# Reading mutations in a nanobody against a CHCC zinc finger

The target is a CHCC-type zinc finger domain-containing protein from Alphaproteobacteria, or possibly one domain of it. The binder is a 114-residue nanobody.

Target sequence: MAEIQIPHYQNTDGYTVIEIPVKKFKCIGANPPHDHPHIYLDMGKNDSIVCPYCSTLYKYNSQLEKDQTIPPNCLVGN

Starting nanobody: QVQLVESGGGLVQAGGSLRLSCAASGSSISDNAVGWYRQAPGKQRELVAAINIYGKIIYADSVKGRFTLSRDNAKNTVYLQMNSLKPEDTAVYYCNVVNGRQYWGQGTQVTVSS

Modelled complex:
Amino acid sequence: MAEIQIPHYQNTDGYTVIEIPVKKFKCIGANPPHDHPHIYLDMGKNDSIVCPYCSTLYKYNSQLEKDQTIPPNCLVGN
Amino acid sequence: QVQLVESGGGLVQAGGSLRLSCAASGSSISDNAVGWYRQAPGKQRELVAAINIYGKIIYADSVKGRFTLSRDNAKNTVYLQMNSLKPEDTAVYYCNVVNGRQYWGQGTQVTVSS
């Protein structure tokens, strides 16, 4: 089975809330060496989810472009 | 599969207190983010309080200092002590567990009369 490529997000700056344009993603926490175990998160039918490791509240925002976050630059590799 | 059962909701006058309970089965609450959301009529479901796997607790600004989240890992139960209740706290309160996916209880109604 081929792995499905999904976006990864980071919260090195310690934001309470990060808005993202997707509902299925991975959270890595802070950038290495302060990253936590990389975790797949799925909001399901809801518009937010809390990361069990870093407590980041991710909120879905359908108006964002696929590489955009609020605050900016939380997409890993962007 | 994770099952969550909320209890403790009801009708209370402004300034009063309630304690919500959420009993979990099918997963240990200590291995997950666990918390409470609420949804008032015509509004989106919003985070009230959550505890992560390391024991860090976060609160919505609107409830800080009035609500206290706690857990009892031996009973696999999480609690929300709600003090100094206001009419704007009126909502259905939902227990939430996150271990990659989200799991929800059925909700318990909290109504705060003025």
């Amino acid at each position: 089975m081929a792995e499905i490529q999904i976006p990864h997000y980071q919260n090195t700056d310690g934001y309470t809330v990060i808005e993202i344009p997707v509902k299925k993603f991975k959270c890595i926490g802070a950038n290495p060496p302060h990253d936590h175990p990389h975790i797949y998160l799925d909001m399901g039918k809801n518009d937010s989810i809390v990361c069990p490791y870093c407590s980041t509240l991710y909120k879905y925002n359908s108006q964002l472009e696929k590489d955009q976050t609020i605050p900016p630059n939380c997409l890993v590799g962007n | 599969q994770v099952q969550l059962v909320e209890s403790g909701g009801g009708l209370v006058q402004a300034g009063g207190s309630l304690r919500l309970s959420c009993a979990a089965s099918g997963s240990s609450i200590s291995d997950n983010a666990v918390g409470w959301y609420r949804q008032a009529p015509g509004k989106q479901r919003e985070l009230v309080a959550a505890i992560n796997i390391y024991g860090k607790i976060i609160y919505a600004d609107s409830v800080k200092g009035r609500f206290t989240l706690s857990r009892d890992n031996a009973k696999n139960t999480v609690y929300l002590q709600m003090n100094s209740l206001k009419p704007e706290d009126t909502a259905v309160y939902y227990c939430n567990v996150v271990n990659g996916r989200q799991y929800w209880g059925q909700g318990t109604q909290v109504t705060v009369s003025s």

The site spans the target's strand residues Ile39 to Asp42, Ser48 to Cys51, Ser55 and Leu57, along with loop residues Met43, Asn46 and Pro52 to Cys54. The nanobody meets it with its three CDR loops and part of its framework. Numbering runs sequentially along each chain and follows no antibody scheme.

Every structure and outcome here is computed, and none has been measured. Each mutant is built on the baseline, the best design so far, and compared with it.

## 1. V34S

Does V34S, in CDR1, weaken or strengthen the nanobody's grip?

It is predicted to strengthen it, so this mutant becomes the baseline. Neither Val34 nor Ser34 touches the target steadily, and the binder's Trp104 even loses a hydrogen bond to target Asn46. The contacts do not explain the gain.

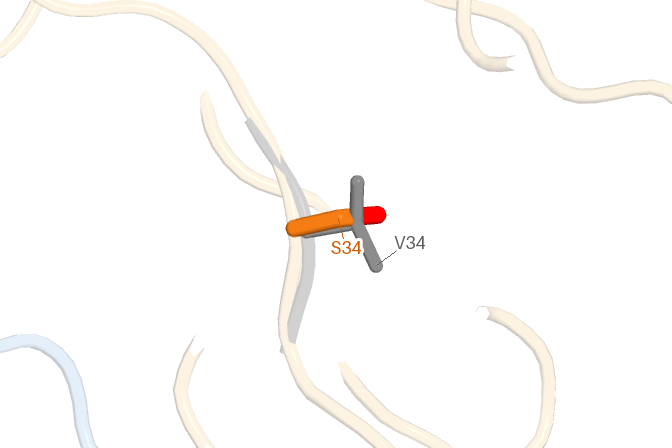
V34S has no target residue near enough to draw; in the close-ups, old side chains are gray, new ones orange and target residues blue. Only one of the repeated predictions is pictured each time, with dashes for its possible hydrogen bonds; the discussion ignores those that don't recur across predictions.

## 2. I58G

Is it true that I58G, in CDR2, would leave binding unaffected?

No, predicted binding drops sharply. In the baseline, Ile58 rests against target Val50, while glycine makes no lasting contact. The binder's Ala50 also leaves Val50, its Asn52 leaves target Pro52, and its Tyr37 loses a hydrogen bond to target Ser48. Although Trp104 regains its bond to target Asn46, removing this hydrophobic side chain appears to loosen the surrounding interface.

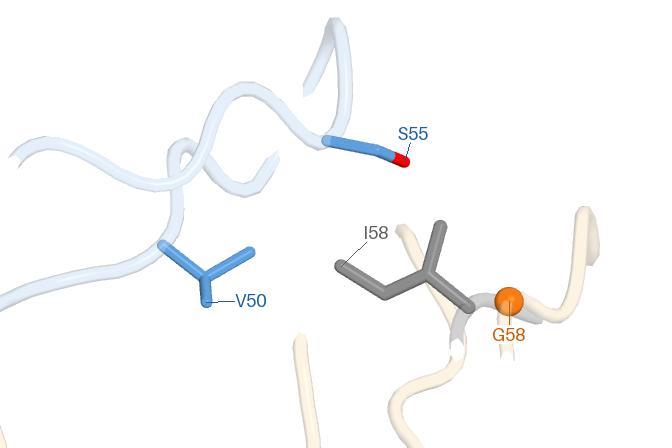
I58G is shown with target Val50 and Ser55.

## 3. K56E

How would you rate K56E, in CDR2: helpful, harmful or neutral?

Harmful, by the prediction. Lys56 lies against target Ser55, whereas glutamate only grazes Tyr53 and Ser55. The shorter side chain may pack less well, though the charge reversal could also matter.

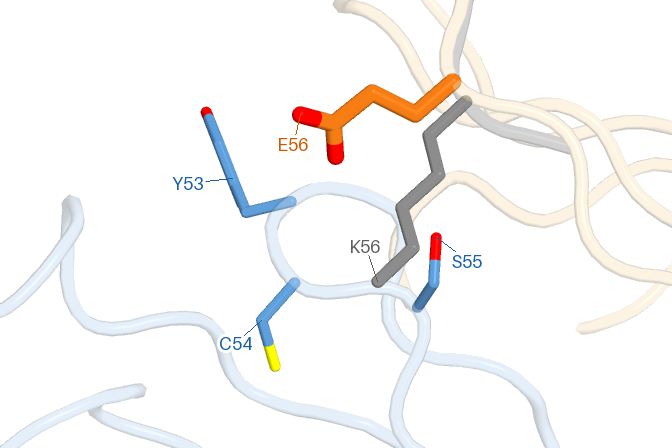
K56E is shown with target Tyr53, Cys54 and Ser55.

## 4. A50S

Would A50S, in CDR2, loosen or tighten the hold on the target?

Neither: the modelled hold is essentially unchanged, and the baseline keeps alanine. Both residues touch the target's Val50. Serine is only a little larger, and its hydroxyl seems to be tolerated without finding a partner on the target.

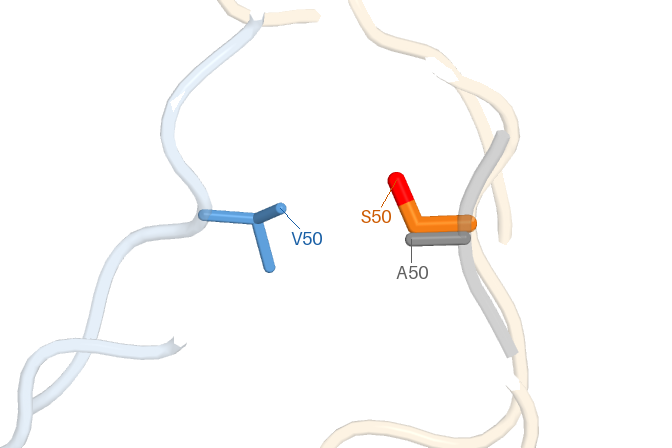
A50S is shown with target Val50.

## 5. A33Y, A50G and G100T

Would binding be unaffected by A33Y, A50G and G100T, one in each CDR?

No, it is expected to fall. Tyr33 adds target Val50 to alanine's contact with Pro52, but Gly50 gives up Val50. Thr100 keeps glycine's backbone hydrogen bond with target Asp42 and adds contact with Tyr40.

Elsewhere, the binder's Val98 and Gln102 gain contacts with target Val50 and Asn46, respectively. However, framework Leu47 leaves target Val50 and Leu57, and Tyr37 loses its bond to target Ser48. These framework losses may outweigh the gains, but no single mutation can be blamed.

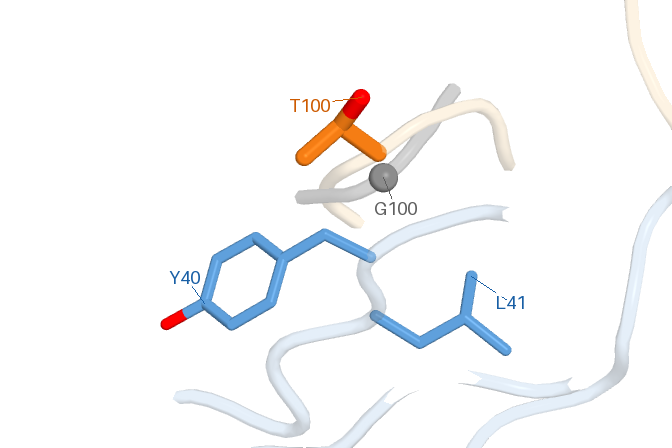
G100T is shown with target Tyr40 and Leu41.

## 6. I53M

Is I53M, in CDR2, helpful, harmful or neutral?

It is predicted to be neutral, so isoleucine stays. Both residues nestle against target Pro52 and Tyr53 and form a backbone-to-backbone hydrogen bond with Pro52. Either hydrophobic side chain seems able to cover these two rings.

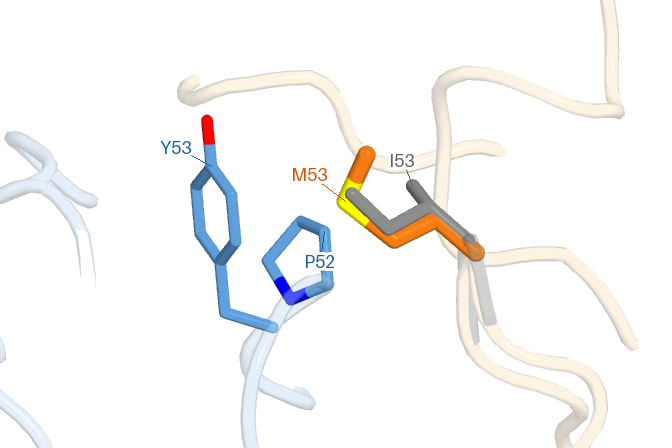
I53M is shown with target Pro52 and Tyr53.

## 7. A50S, N52R and G100F

Do A50S and N52R in CDR2, with G100F in CDR3, weaken or strengthen the grip?

They greatly weaken the predicted grip. The mutant has no reliable docked position, so its contacts cannot be read. In the baseline, Asn52 touches target Pro52 and hydrogen-bonds to Ser55 and the backbone of Tyr53, an arrangement that a long arginine might disrupt. A50S is neutral alone, which casts suspicion on N52R or G100F without separating them.

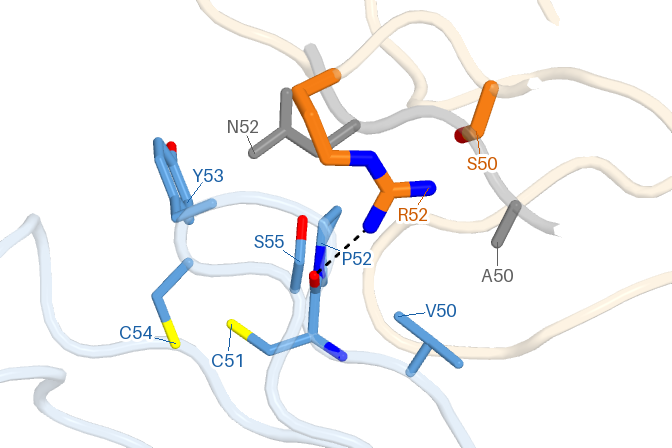
N52R and A50S are shown with the target stretch from Val50 to Ser55.

## 8. N52Q, I53L and I58T

Is it true that N52Q, I53L and I58T, all in CDR2, would leave binding as it is?

No, computed binding falls steeply, and the complex cannot be placed with confidence. Glutamine lengthens the reach of Asn52's hydrogen-bonding amide, leucine moves the branch that Ile53 presents to target Pro52 and Tyr53, and threonine puts a hydroxyl where Ile58 meets target Val50. Any of these modest changes could contribute.

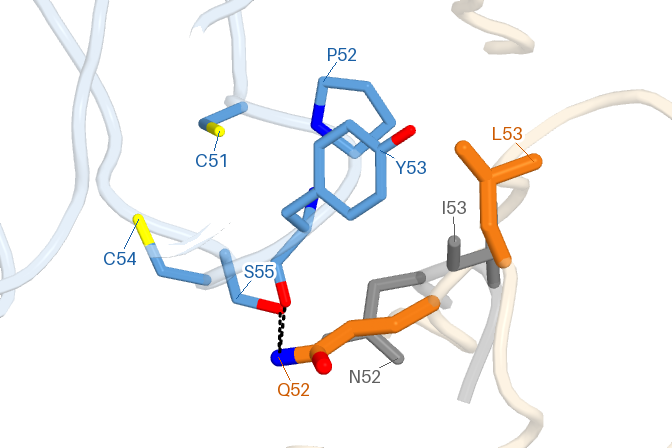
N52Q and I53L are shown with the target stretch from Cys51 to Ser55.

## 9. Y54W

Does Y54W, in CDR2, help, hurt or make no difference?

It makes little predicted difference and is not kept. Tryptophan sits against target Tyr53 as tyrosine does, and adds a hydrogen bond to that residue's backbone. An extra bond need not pay off, perhaps because it merely replaces one with water.

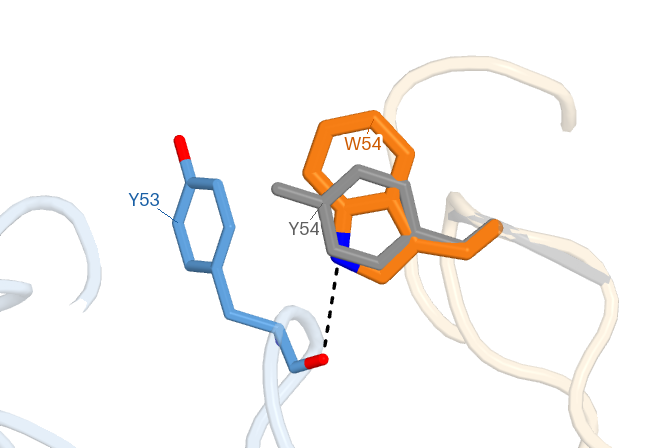
Y54W is shown with target Tyr53.

## 10. G100Y

Does G100Y, in CDR3, loosen or tighten the grip?

It loosens the modelled grip considerably. Yet Tyr100 preserves the backbone bond with target Asp42 and adds contact with Tyr40, while the binder's Trp104 regains its bond to target Asn46. Nothing in these contacts accounts for the drop.

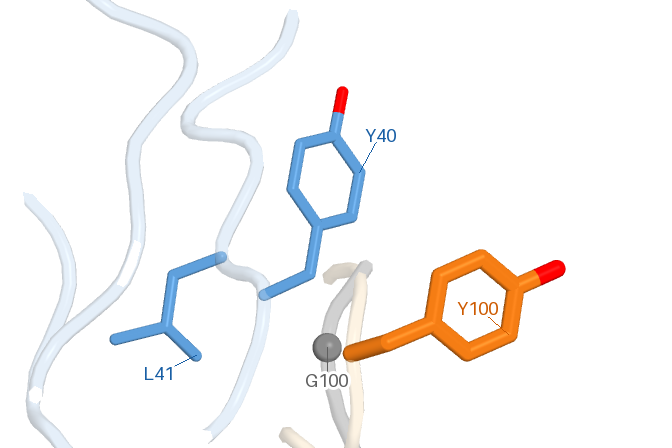
G100Y is shown with target Tyr40 and Leu41.

## 11. I58L, G100Q and R101P

Would I58L in CDR2, with G100Q and R101P in CDR3, leave binding unaffected?

No, a large loss is predicted, and the nanobody shifts on the target. Leu58 gives up target Val50 and only brushes Cys54 and Ser55. Gln100 lacks the backbone bond with target Asp42, and Pro101 loses arginine's faint contact with that residue.

The binder's Tyr37 trades its bond to target Ser48 for contact with Val50, its Ala50 leaves Val50, and its Asn52 loses the bond to target Ser55. Proline may distort CDR3, but its effect is not isolated.

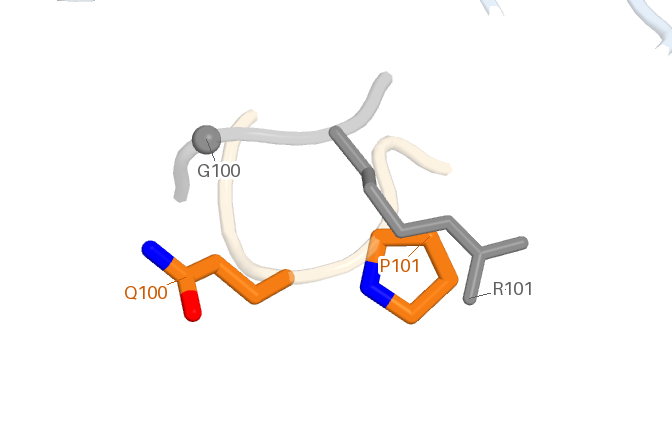
G100Q and R101P are shown with the old binder laid onto the new pose and no target residue near enough to draw.

## 12. V98R

How would you rate V98R, in CDR3: helpful, harmful or neutral?

Very harmful, in the prediction. Val98 fits against the hydrophobic Ile49 and Pro52 of the target. With arginine, the nanobody docks differently, and Arg98 instead meets target Thr16 and Ser55 and hydrogen-bonds to the backbone of Cys54. The original spot probably cannot accommodate so long a side chain, particularly a charged one.

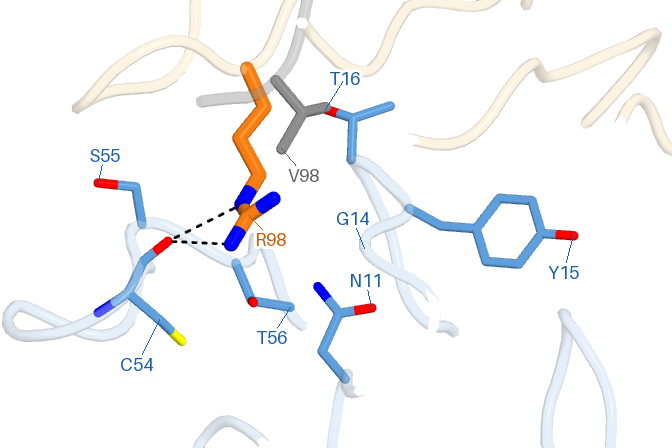
V98R is shown with the old binder laid onto the new pose, among target residues including Thr16, Cys54 and Ser55.

## 13. I53P

Will I53P, in CDR2, weaken or strengthen the hold?

It is expected to weaken it severely, and no trustworthy pose emerges. Ile53 covers target Pro52 and Tyr53 and bonds to Pro52 through its backbone. Proline has no backbone NH to donate and constrains the loop, which could explain why it fares so much worse than methionine.

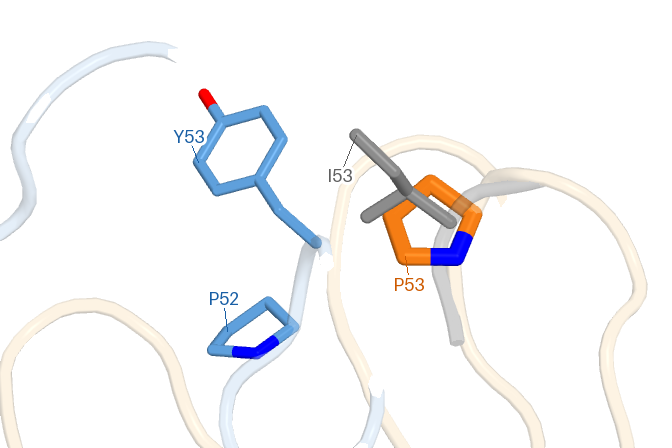
I53P is shown laid onto the earlier design's pose, with target Pro52 and Tyr53.

## 14. Q102N

Is it true that Q102N, in CDR3, would leave binding unaffected?

No, predicted binding rises, and this mutant becomes the baseline. Like glutamine, Asn102 touches target Ile49 and hydrogen-bonds to the backbone of Ser48, but it exchanges a bond to the Met43 backbone for one to Asn46. The binder's Trp104 also recovers its bond to target Asn46. The shorter amide seems better matched to this polar loop.

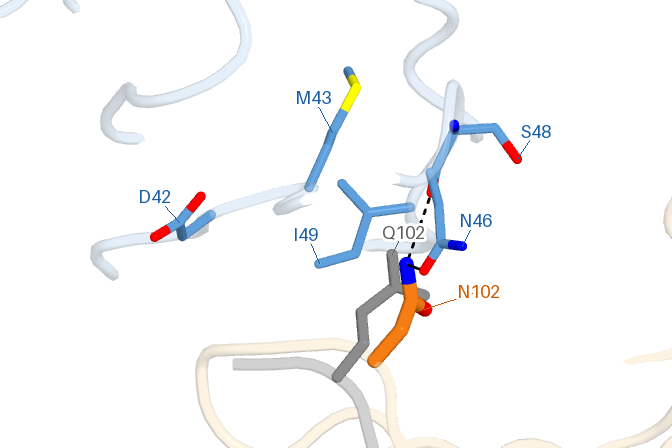
Q102N is shown with target Asp42, Met43, Asn46, Ser48 and Ile49.

## 15. V98F

Is V98F, in CDR3, a help, a hindrance or neutral?

It is a major hindrance to modelled binding, leaving the docking uncertain. Phenylalanine is hydrophobic like valine, but much bigger. Taken with V98R, this suggests that room is limited beside target Ile49 and Pro52, whatever the charge.

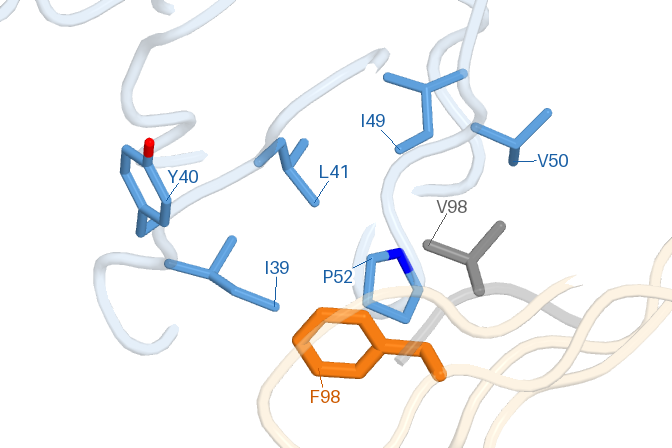
V98F is shown with target Ile39 to Leu41, Ile49, Val50 and Pro52.

## 16. N32T, G100H and N102D

Do N32T in CDR1, with G100H and N102D in CDR3, weaken or strengthen the grip?

The predicted grip is far weaker, with no dependable pose. In the baseline, Asn32 only skims target Pro52, Gly100 bonds to target Asp42, and Asn102 bonds to target Asn46 and Ser48. Aspartate lacks asparagine's hydrogen-bond donor and brings negative charge near Asp42. That is a plausible cost, though the other mutations may share the blame.

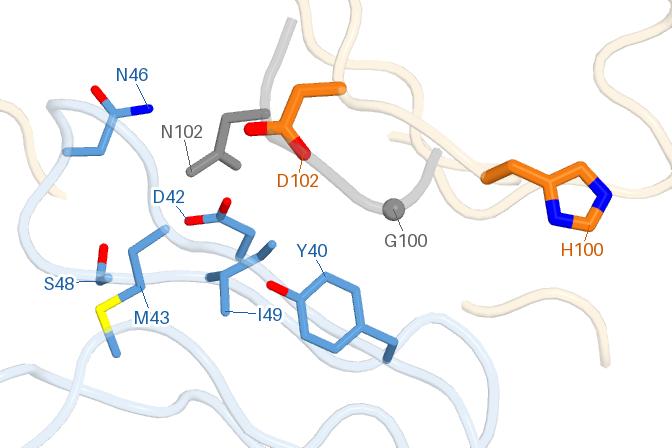
N102D and G100H are shown with target residues including Tyr40, Asp42, Asn46 and Ser48.

## 17. G100L

Would binding be unaffected by G100L, in CDR3?

No, computed binding drops heavily, and the nanobody finds no convincing placement. Gly100 supplies a backbone bond with target Asp42, but with no usable mutant contacts, the reason for the loss remains unclear.

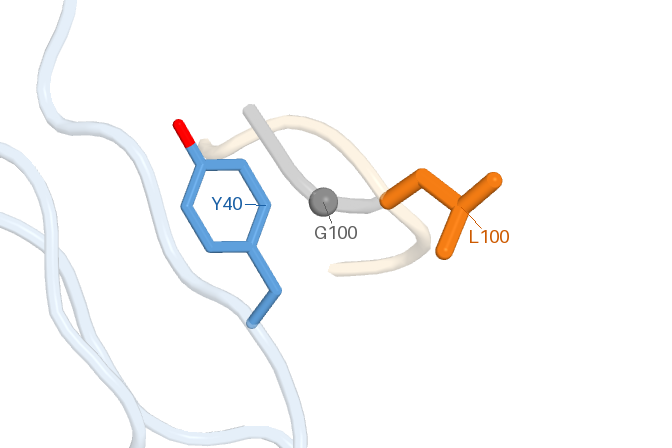
G100L is shown with target Tyr40.

## 18. A33L, Y54F and G100W

How would you rate A33L, Y54F and G100W, one in each CDR: helpful, harmful or neutral?

Helpful, by the prediction, and all three join the baseline. Leu33 keeps alanine's contact with target Pro52 and also reaches Val50. Phe54 still lies against target Tyr53 without the hydroxyl. Trp100 retains the backbone bond with target Asp42 and presses against both Tyr40 and Asp42.

Broader packing may underlie the gain, but no mutation can take the credit alone. The result does show that a large residue can fit at position 100 in this combination, despite the losses with tyrosine and leucine.

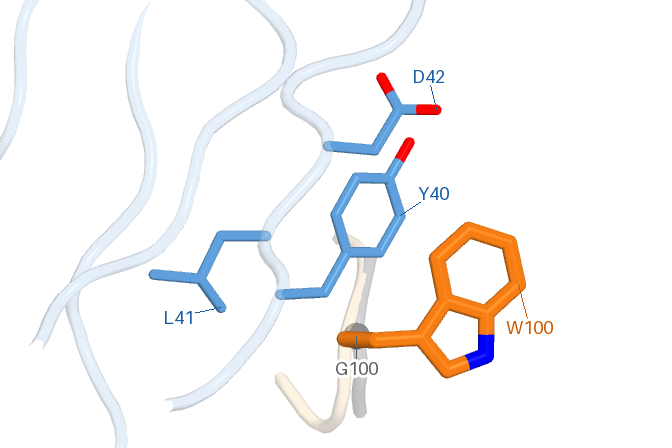
G100W is shown with target Tyr40, Leu41 and Asp42.

## What this target wants from a binder

The best design carries A33L, V34S, Y54F, G100W and Q102N. Its interface is modelled with confidence, and its predicted binding is far better than that of the starting nanobody.

Final nanobody: QVQLVESGGGLVQAGGSLRLSCAASGSSISDNLSGWYRQAPGKQRELVAAINIFGKIIYADSVKGRFTLSRDNAKNTVYLQMNSLKPEDTAVYYCNVVNWRNYWGQGTQVTVSS

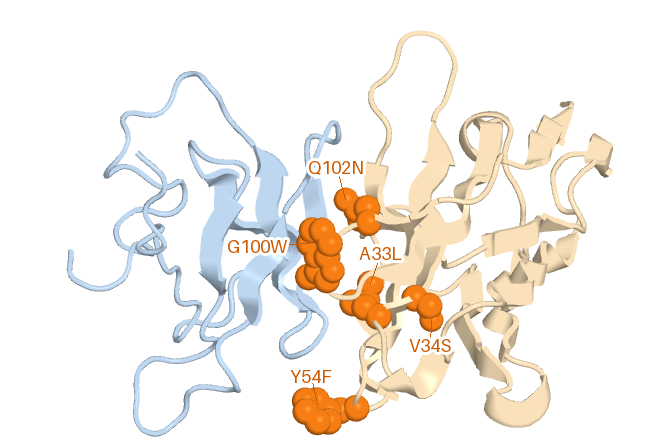
The final complex has the target in pale blue, the binder in pale orange and the side chains that differ from the start as orange spheres.

The predictions favor close hydrophobic cover over the target's Ile49, Val50, Pro52 and Tyr53. On the binder, that means compact Val98, isoleucine or methionine at 53, and an aromatic ring at 54. Leu33 and framework Leu47 add to this cover, while Ile58 lies nearby, against target Ser55 in the final model.

Around that patch, they favor short amides and preserved hydrogen bonds. Binder Asn52 reaches target Tyr53 and Ser55, and binder Asn102 reaches target Asn46 and Ser48, supported by framework Trp104 and Tyr37. The backbones of binder positions 53 and 100 pair with target Pro52 and Asp42, respectively. Ser34 is favored too, although it makes no steady contact.

The predictions argue against large side chains at binder position 98, proline at 53, glycine at 58 and glutamate at 56. Replacing Asn52 looks risky, though it is only tried alongside other mutations. Position 100 calls for particular care: tyrosine and leucine each fare far worse than glycine, and tryptophan is supported only in the company of Leu33 and Phe54.